A lone tryptophan, set in a loop beside a mostly helical surface, was the most distinctive residue of this site on an AAA domain-containing protein from Actinomycetes. Around it, leucines and a valine were interspersed with acidic and basic side chains. The binder was a nanobody, numbered here sequentially along its chain rather than by an antibody convention.

Target sequence: MITIVSGIPGAGKTTVSRLLADGWPRSVHLEGDRIGAEFIVRGLLQPGDEPVEESEAQLVLRRRNTALLADSFGSAGFEVVVDDVILWPGGLRLYLDLLPSRPIRFVVLAPQLDVVAQRDAGRSKHVFEQWRHLNDQLLRWTDQPGLRLDTSGLNAETTVRIIRQRWDEALIAS

Starting nanobody: QVQLQESGGGLVQAGGSLRLSCAASGSISRILYYGWYRQAPGKQREFVAISAGGFTKYAGSVKGRFTISRDNAKNTVYLQMNSLEPEDTAVYYCNVNDREDSYWGQGTQVTVSA

Backbone model:
Amino acid sequence: MITIVSGIPGAGKTTVSRLLADGWPRSVHLEGDRIGAEFIVRGLLQPGDEPVEESEAQLVLRRRNTALLADSFGSAGFEVVVDDVILWPGGLRLYLDLLPSRPIRFVVLAPQLDVVAQRDAGRSKHVFEQWRHLNDQLLRWTDQPGLRLDTSGLNAETTVRIIRQRWDEALIAS
Amino acid sequence: QVQLQESGGGLVQAGGSLRLSCAASGSISRILYYGWYRQAPGKQREFVAISAGGFTKYAGSVKGRFTISRDNAKNTVYLQMNSLEPEDTAVYYCNVNDREDSYWGQGTQVTVSA
């Protein structure tokens, strides 16, 4: 079984994903952002870095590698939780097309932007404007499949409990 | 506004070949990844092929017979279909993705007669 946890940076994806995975006896947590960073020794580019063609290629490669690992662990009988920034239909489509394992659940953590900014006080103005842009992209995705949670007033433990209570709503592919 | 136009469909006898084209028009950013899907009458849409970051994947039923490619200069995506079988009869849709959104064509009919 595969569960994909999304949200803008600072939405608590990593903490929620790890805690969710901890609820099974055989489980894996894959941090999508770290797949590239953990293996690329030289030439790592973040999304949006120049040259744009290379930074975009690395983003696609990171997601492909994440999907390959998720499928491998899932095929071995592990419960897999993936976290990644997936804020529009095309991002999710890529995972669905690359990932043959079923069932797939999709959860978006959507705290209000001001709550995210308060959680990460001390971030640069440039980082905050980046998060605003991503949040606007998510808000334009009005027909997002799966489960979307406003987590503004929730800690990670409560968020995981709500995800479990609304488990069937997260199902997007069987 | 981005629009995708598929072409190259039609009627072909079993064993024949077709090349589908999908031309993107309007204000599209750099294509991040793209694919082809198909829907036979009374069935759900199914995956055919995807190309992402130089990696390609094909549905098992078309692997070895179909080839996905693109021309970046023309913002056009292709599907070369060889050794066509009646079971390949469907409406074929292209899907193109940039960093902003996911775009779908209106579809082109492929009919393979025995």

All complexes described here were modelled, and every binding outcome is a prediction drawn from them rather than a measurement. Each step applied one or more swaps to the working design, meaning the best design up to that point, and was compared with it.

## Step 1: Glutamine in CDR3

R99->Q left predicted binding about the same. The binder's arginine had rested against target E56 while its backbone hydrogen bonded to target Q137, and glutamine preserved both interactions. A fairly long neutral side chain apparently served as well as a charged one in this setting. The swap was not kept.

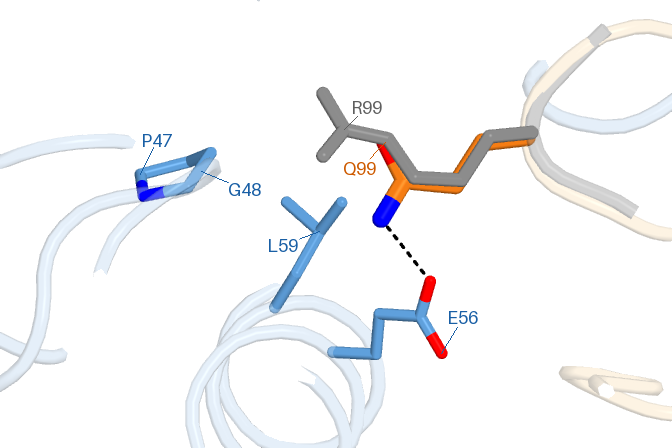
The binder's R99->Q swap near target E56 and L59, with the old side chain in gray, the new one in orange and target residues in blue. Throughout, dashed lines are the polar contacts of just the one model drawn; the description keeps to bonds found in a majority of the models.

## Step 2: Serine in CDR1

With R30->S, computed binding was essentially unchanged. The arginine had formed salt bridges with target E53 and E56 and lain against E53, whereas serine made a hydrogen bond to E56. Elsewhere, binder F47 came off target D97 and binder W104 came off target R93. The salt bridges seemed dispensable, perhaps because exposed charges are already well satisfied by water. The working design retained R30.

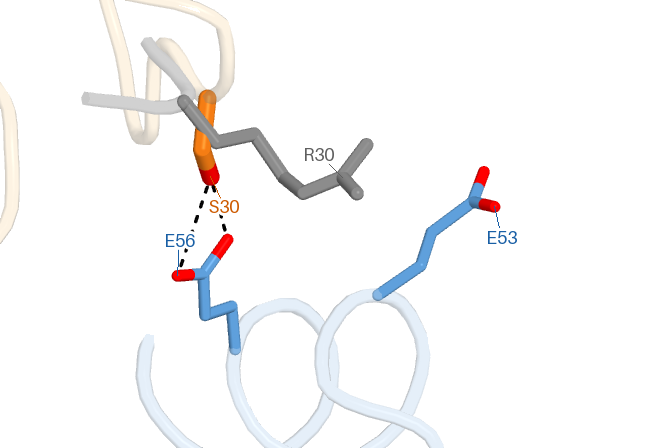
R30->S on the binder, shown with target E53 and E56.

## Step 3: Swaps in CDR2 and CDR3

The design carrying A52->F/D98->S was predicted to bind worse. Binder A52 had only grazed target V60 and L94, and binder D98 had scarcely reached target W88. The variant could not be placed confidently on the target. A phenyl ring may have been too large for the alanine's space, but losing the aspartate could also have unsettled CDR3. Neither swap was kept.

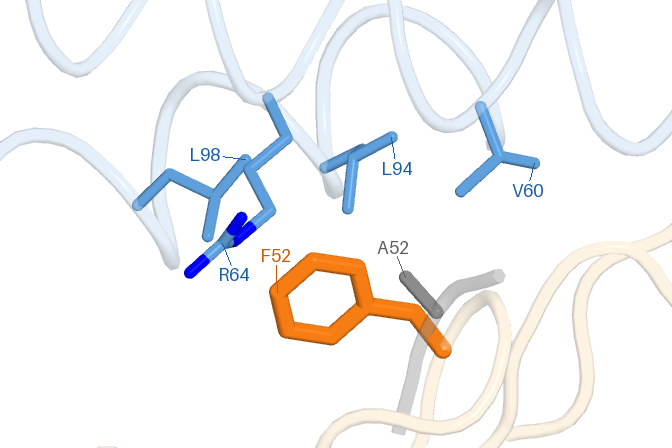
Binder A52->F among target V60, R64, L94 and L98.

## Step 4: Neighboring CDR3 positions

R99->S/E100->D had a strongly negative predicted effect and was dropped. Binder R99 had met target E56 and Q137, while binder E100 had lightly brushed target W88, H133, Q137 and R140. No reliable pose emerged. Both replacements were shorter, and serine may have lacked the reach toward E56 that glutamine preserved, although the two swaps could not be judged separately.

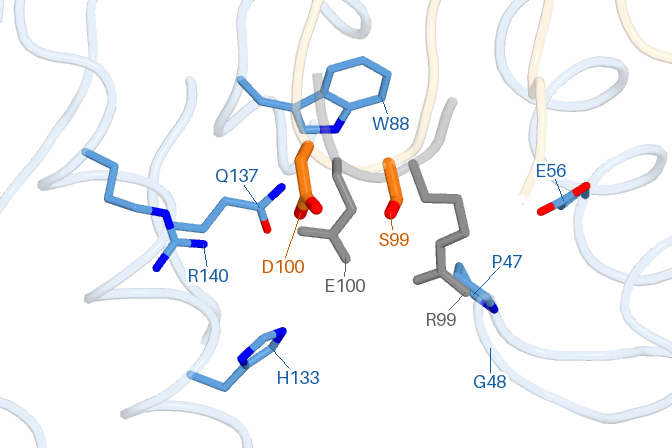
The binder's R99->S/E100->D pair, with target E56, W88, H133, Q137 and R140.

## Step 5: Tyrosine in CDR3

After R99->Y, the design was about as likely to bind as before, by the model. Tyrosine kept the contact with target E56 and the backbone bond to Q137, and also reached target L59. The backbone of binder D98 gained a hydrogen bond to target W88, but binder Y33 lost its packing and hydrogen bond at target G90. These changes may have offset one another, and R99 stayed.

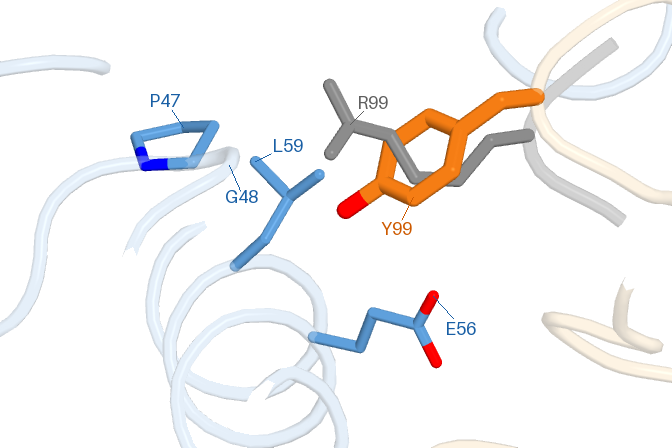
Binder R99->Y beside target P47, G48, E56 and L59.

## Step 6: Glycine in CDR1

Predicted binding was much weaker with Y33->G. The binder's tyrosine had hydrogen bonded to the backbone of target G90 and G91 and pressed against G90 and L94. The glycine variant had no trustworthy pose. Removing the side chain probably left L94 uncovered and may have made CDR1 more flexible, so the swap was discarded.

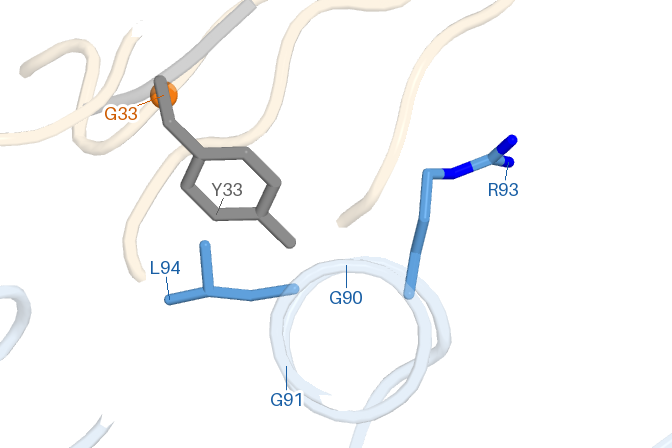
Y33->G on the binder, facing target G90, G91, R93 and L94.

## Step 7: Swaps in CDR1 and CDR3

Y33->F/N97->Q sent computed binding sharply down. Phenylalanine retained the ring of binder Y33 but lacked the hydroxyl available for bonding to the target backbone at G90 and G91. Glutamine lengthened binder N97, which had only just touched target G90. With the pose uncertain, a ring without its polar anchor and a crowded CDR3 both remained possible causes. The pair was set aside.

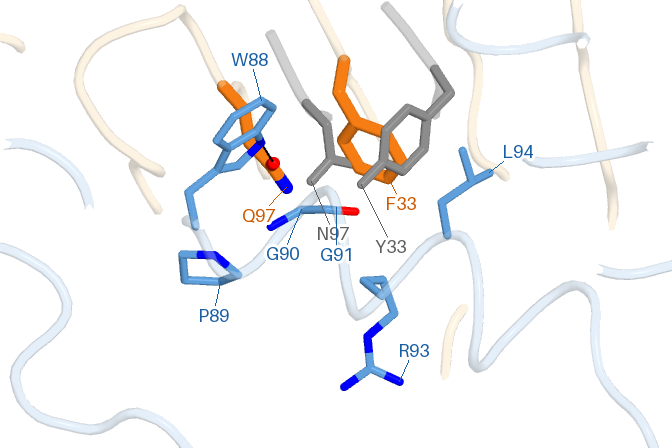
Binder Y33->F/N97->Q near target W88, G90, G91 and L94.

## Step 8: Swaps in CDR1 and CDR2

For R30->F/I50->T, the predicted effect was strongly negative. Binder R30 had paired with target E53 and E56, and binder I50 had rested on target D97. The model found no convincing complex. Since serine had been tolerated at position 30, loss of the salt bridges alone seemed an unlikely cause. A hydrophobic ring beside the glutamates, or a smaller and more polar residue at 50, could have been responsible. Neither was carried forward.

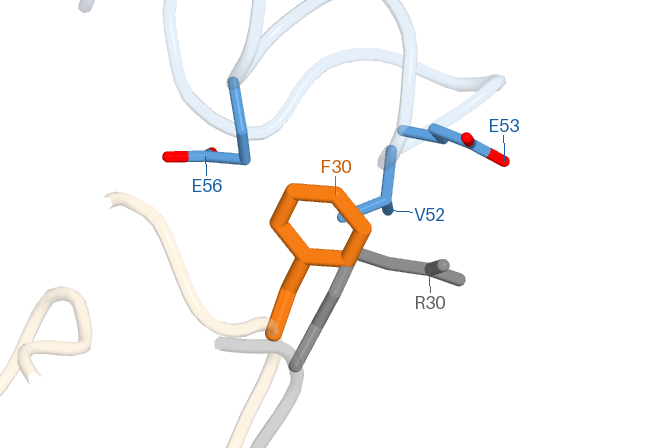
The binder's R30->F swap next to target V52, E53 and E56.

## Step 9: Valine in CDR3

D101->V made the design less likely to bind, by the model, and was not kept. The binder's aspartate had made only glancing contact with target W88 and P89, and the variant's placement was uncertain. The contacts did not explain the decline, though aspartate often suits loop turns better than branched valine does.

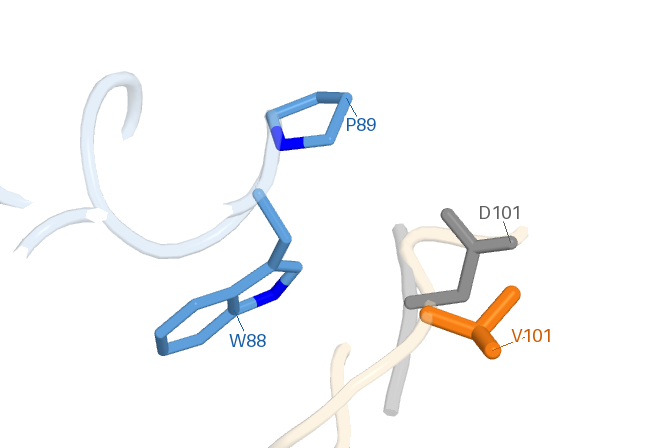
Binder D101->V alongside target W88 and P89.

## Step 10: Arginine in CDR1

Computed binding went down with Y33->R. In place of the tyrosine that had met target G90, G91 and L94, the binder had a flexible, charged side chain, and no dependable pose resulted. Target D97 was nearby, but a charge was plausibly a poor match for the nonpolar surface of L94. The working design kept Y33.

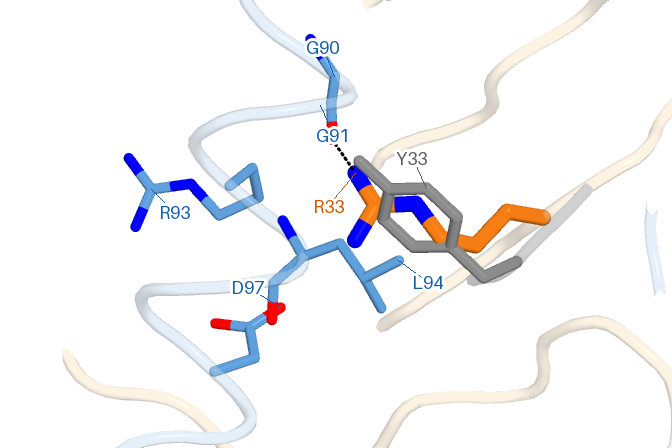
Y33->R on the binder, with target G90, G91, R93, L94 and D97.

## Step 11: The arginines at 30 and 99

The R30->Y/R99->N variant was predicted to bind worse and was dropped. Both binder arginines had contacted target E56, with R30 also engaging E53, and the new complex could not be modelled with confidence. Each arginine had been replaceable alone. Losing both near an acidic patch may have been too much, or asparagine too short, or tyrosine ill suited to position 30.

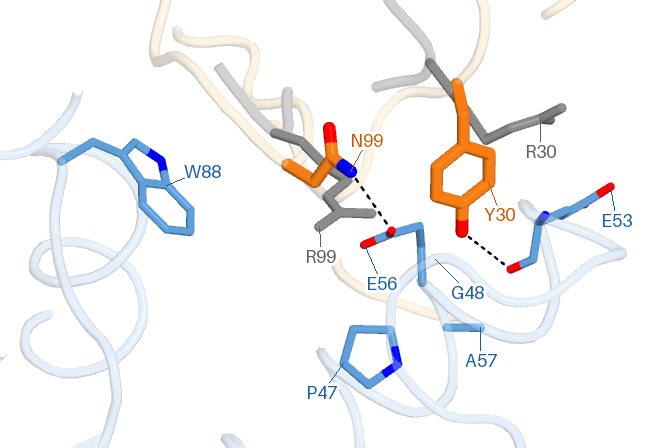
Binder R30->Y/R99->N around target E53, E56, A57 and W88.

## Step 12: Serine in CDR2

F55->S left predicted binding far weaker. The binder's phenylalanine had lain against target R64 and L98, a natural setting for a flat ring that can cover both an arginine side chain and a leucine. Serine offered little comparable surface, and its pose was unresolved. This single swap suggested that F55 was an important anchor, and the phenylalanine stayed.

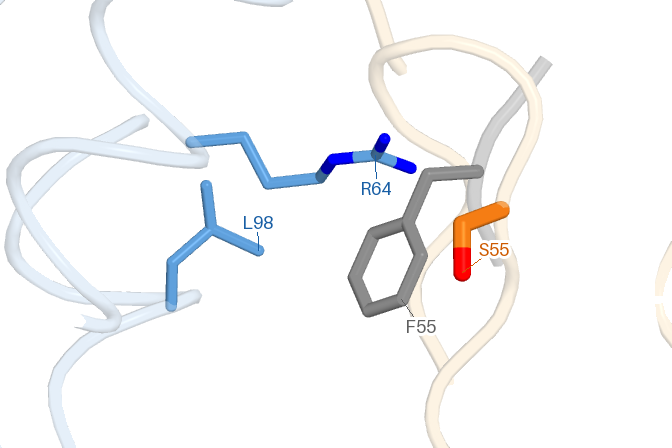
The binder's F55->S swap opposite target R64 and L98.

## Step 13: Methionine and leucine

F55->M/N95->L also drove computed binding far down. Methionine was hydrophobic but lacked the flat face that binder F55 had presented to target R64 and L98. Leucine replaced binder N95, which had been in faint contact with target R93. No credible pose was obtained. The result fitted a preference for a ring at 55, but the leucine may have contributed, and both swaps were discarded.

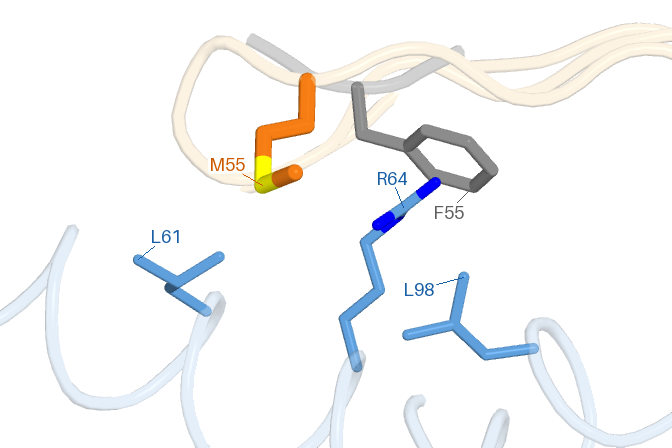
Binder F55->M near target L61, R64 and L98.

## Step 14: Asparagine in CDR2

The predicted effect of G53->N was neutral. Binder G53 had skimmed target V60, and asparagine settled against target A57. There appeared to be room for a modest side chain, but the added contact brought no clear benefit, so glycine remained.

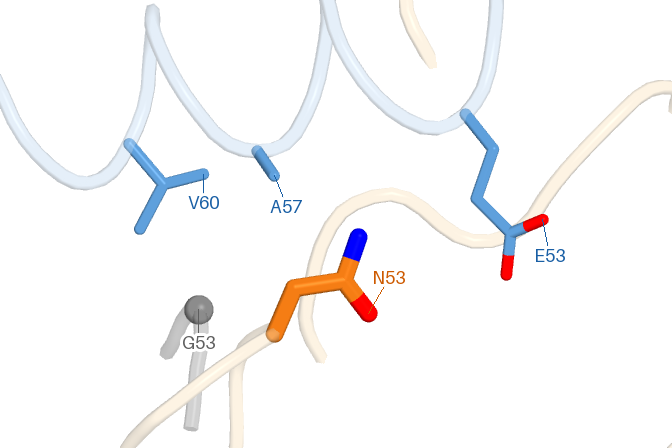
G53->N on the binder, shown with target E53, A57 and V60.

## Step 15: Arginine and proline

With K57->R/E100->P, the design was predicted to bind better. Binder R57 kept the lysine's hydrogen bond to the backbone of target D97 and added packing against target L98. Binder P100 still brushed target W88 and Q137 but no longer reached H133 or R140. Next to it, binder R99 gained contact with target L59 and W88 and gave up its backbone bond to Q137, while binder S102 left target P89.

Arginine's broader tip may have covered L98 better, and proline may have stiffened CDR3 in a useful shape. Neither was tested alone, so the gain belonged to the pair, and both entered the working design.

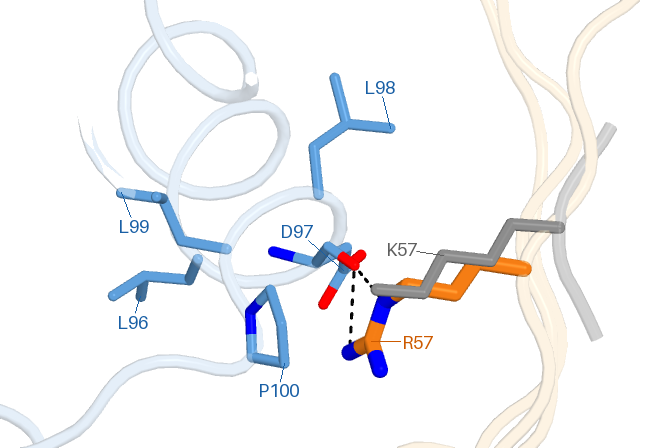
Binder K57->R beside target L96, D97, L98, L99 and P100.

## Step 16: Valine in CDR1

Y33->V had a positive predicted effect and was carried forward. The tyrosine had hydrogen bonded to the backbone of target G90 and rested on G90 and L94, whereas valine fitted against target V60 and L94. Binder N97 now supplied a hydrogen bond to the G90 backbone, and binder A52 came into contact with target L98.

A compact hydrophobic side chain may have let the surfaces settle together while a neighbor took over the polar role. That would fit the earlier variants: glycine offered no side chain, arginine brought a charge, and phenylalanine kept the bulk while N97 was also altered. Those were tested before step 15, however, so the background may have mattered too.

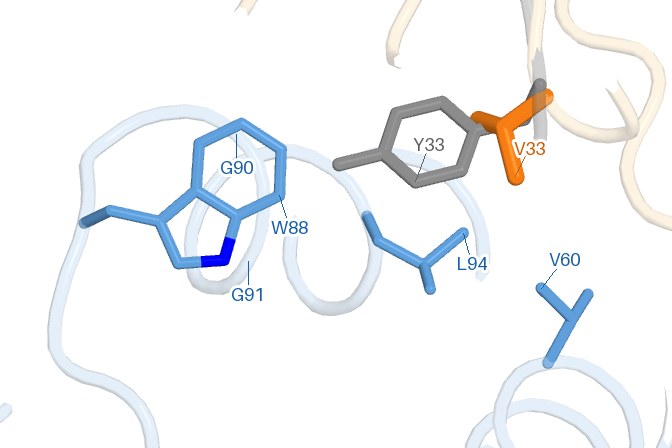
The binder's Y33->V swap among target V60, W88, G90, G91 and L94.

## Step 17: Valine at position 99

Predicted binding became much weaker with R99->V. In the working design, binder R99 by now formed a salt bridge with target E56 and lay along L59 and W88. Valine held only W88. Binder N97 lost its contact with target W88, and both N97 and S102 lost hydrogen bonds to target R93.

New packing of binder R30, F55 and P100 on target E53, L68 and W88, respectively, did not compensate. Because glutamine and tyrosine had been tolerated earlier, reach seemed a more consistent explanation than charge alone. R99 was retained.

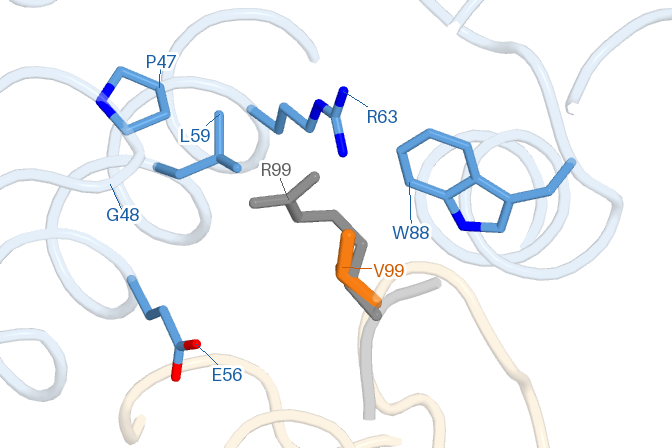
Binder R99->V with target E56, L59, R63 and W88.

## Step 18: Isoleucine in CDR1

L32->I lowered computed binding. The binder's leucine had spanned target E56, A57 and V60, but isoleucine met only V60, and neighboring binder V33 lost contact with target L94. The two side chains are equal in size, so branching closer to the backbone probably spoiled the fit along the helix. Leucine stayed.

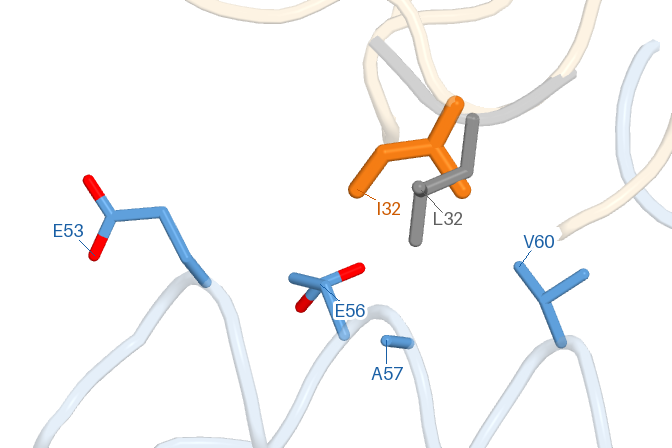
L32->I on the binder, against target E53, E56, A57 and V60.

## What the target favored

The best design came from step 16 and carried Y33->V/K57->R/E100->P. It was predicted to bind far better than the starting nanobody, and its interface was modelled with confidence.

Final nanobody: QVQLQESGGGLVQAGGSLRLSCAASGSISRILVYGWYRQAPGKQREFVAISAGGFTRYAGSVKGRFTISRDNAKNTVYLQMNSLEPEDTAVYYCNVNDRPDSYWGQGTQVTVSA

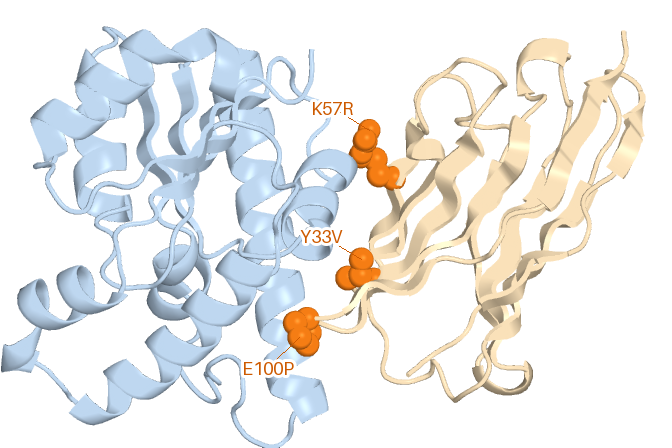
The whole final complex, with the target in pale blue, the binder in pale orange and the side chains that differ from the start as orange spheres.

The predictions favored well-fitted hydrophobic cover for target V60, L94 and L98. On the binder, that meant leucine at 32, compact valine at 33 and phenylalanine at 55, whose ring also met target R64. Small A52 fitted against L98 as well. Arginine at 57, favored together with proline at 100, bonded to the backbone of target D97 and packed on the target's L98 and P100.

In CDR3, the models favored a long side chain at 99, with arginine linking target E56, L59 and W88. Binder N97 hydrogen bonded to target R93 and the G90 backbone, and binder S102 also bonded to R93. Binder Y37, F47 and I50 surrounded target D97, and binder W104 lay against R93, though none of these supporting residues was tested alone.

The predictions argued against glycine or arginine at binder position 33, isoleucine at 32, serine at 55 and valine at 99 or 101. Paired swaps cast less certain doubt on bulk at 52, aromatic rings at 30, methionine at 55 and short polar residues at 99. Above all, the models favored side chains whose shape and reach matched the target's helices, with polar partners nearby for its exposed backbone and charges.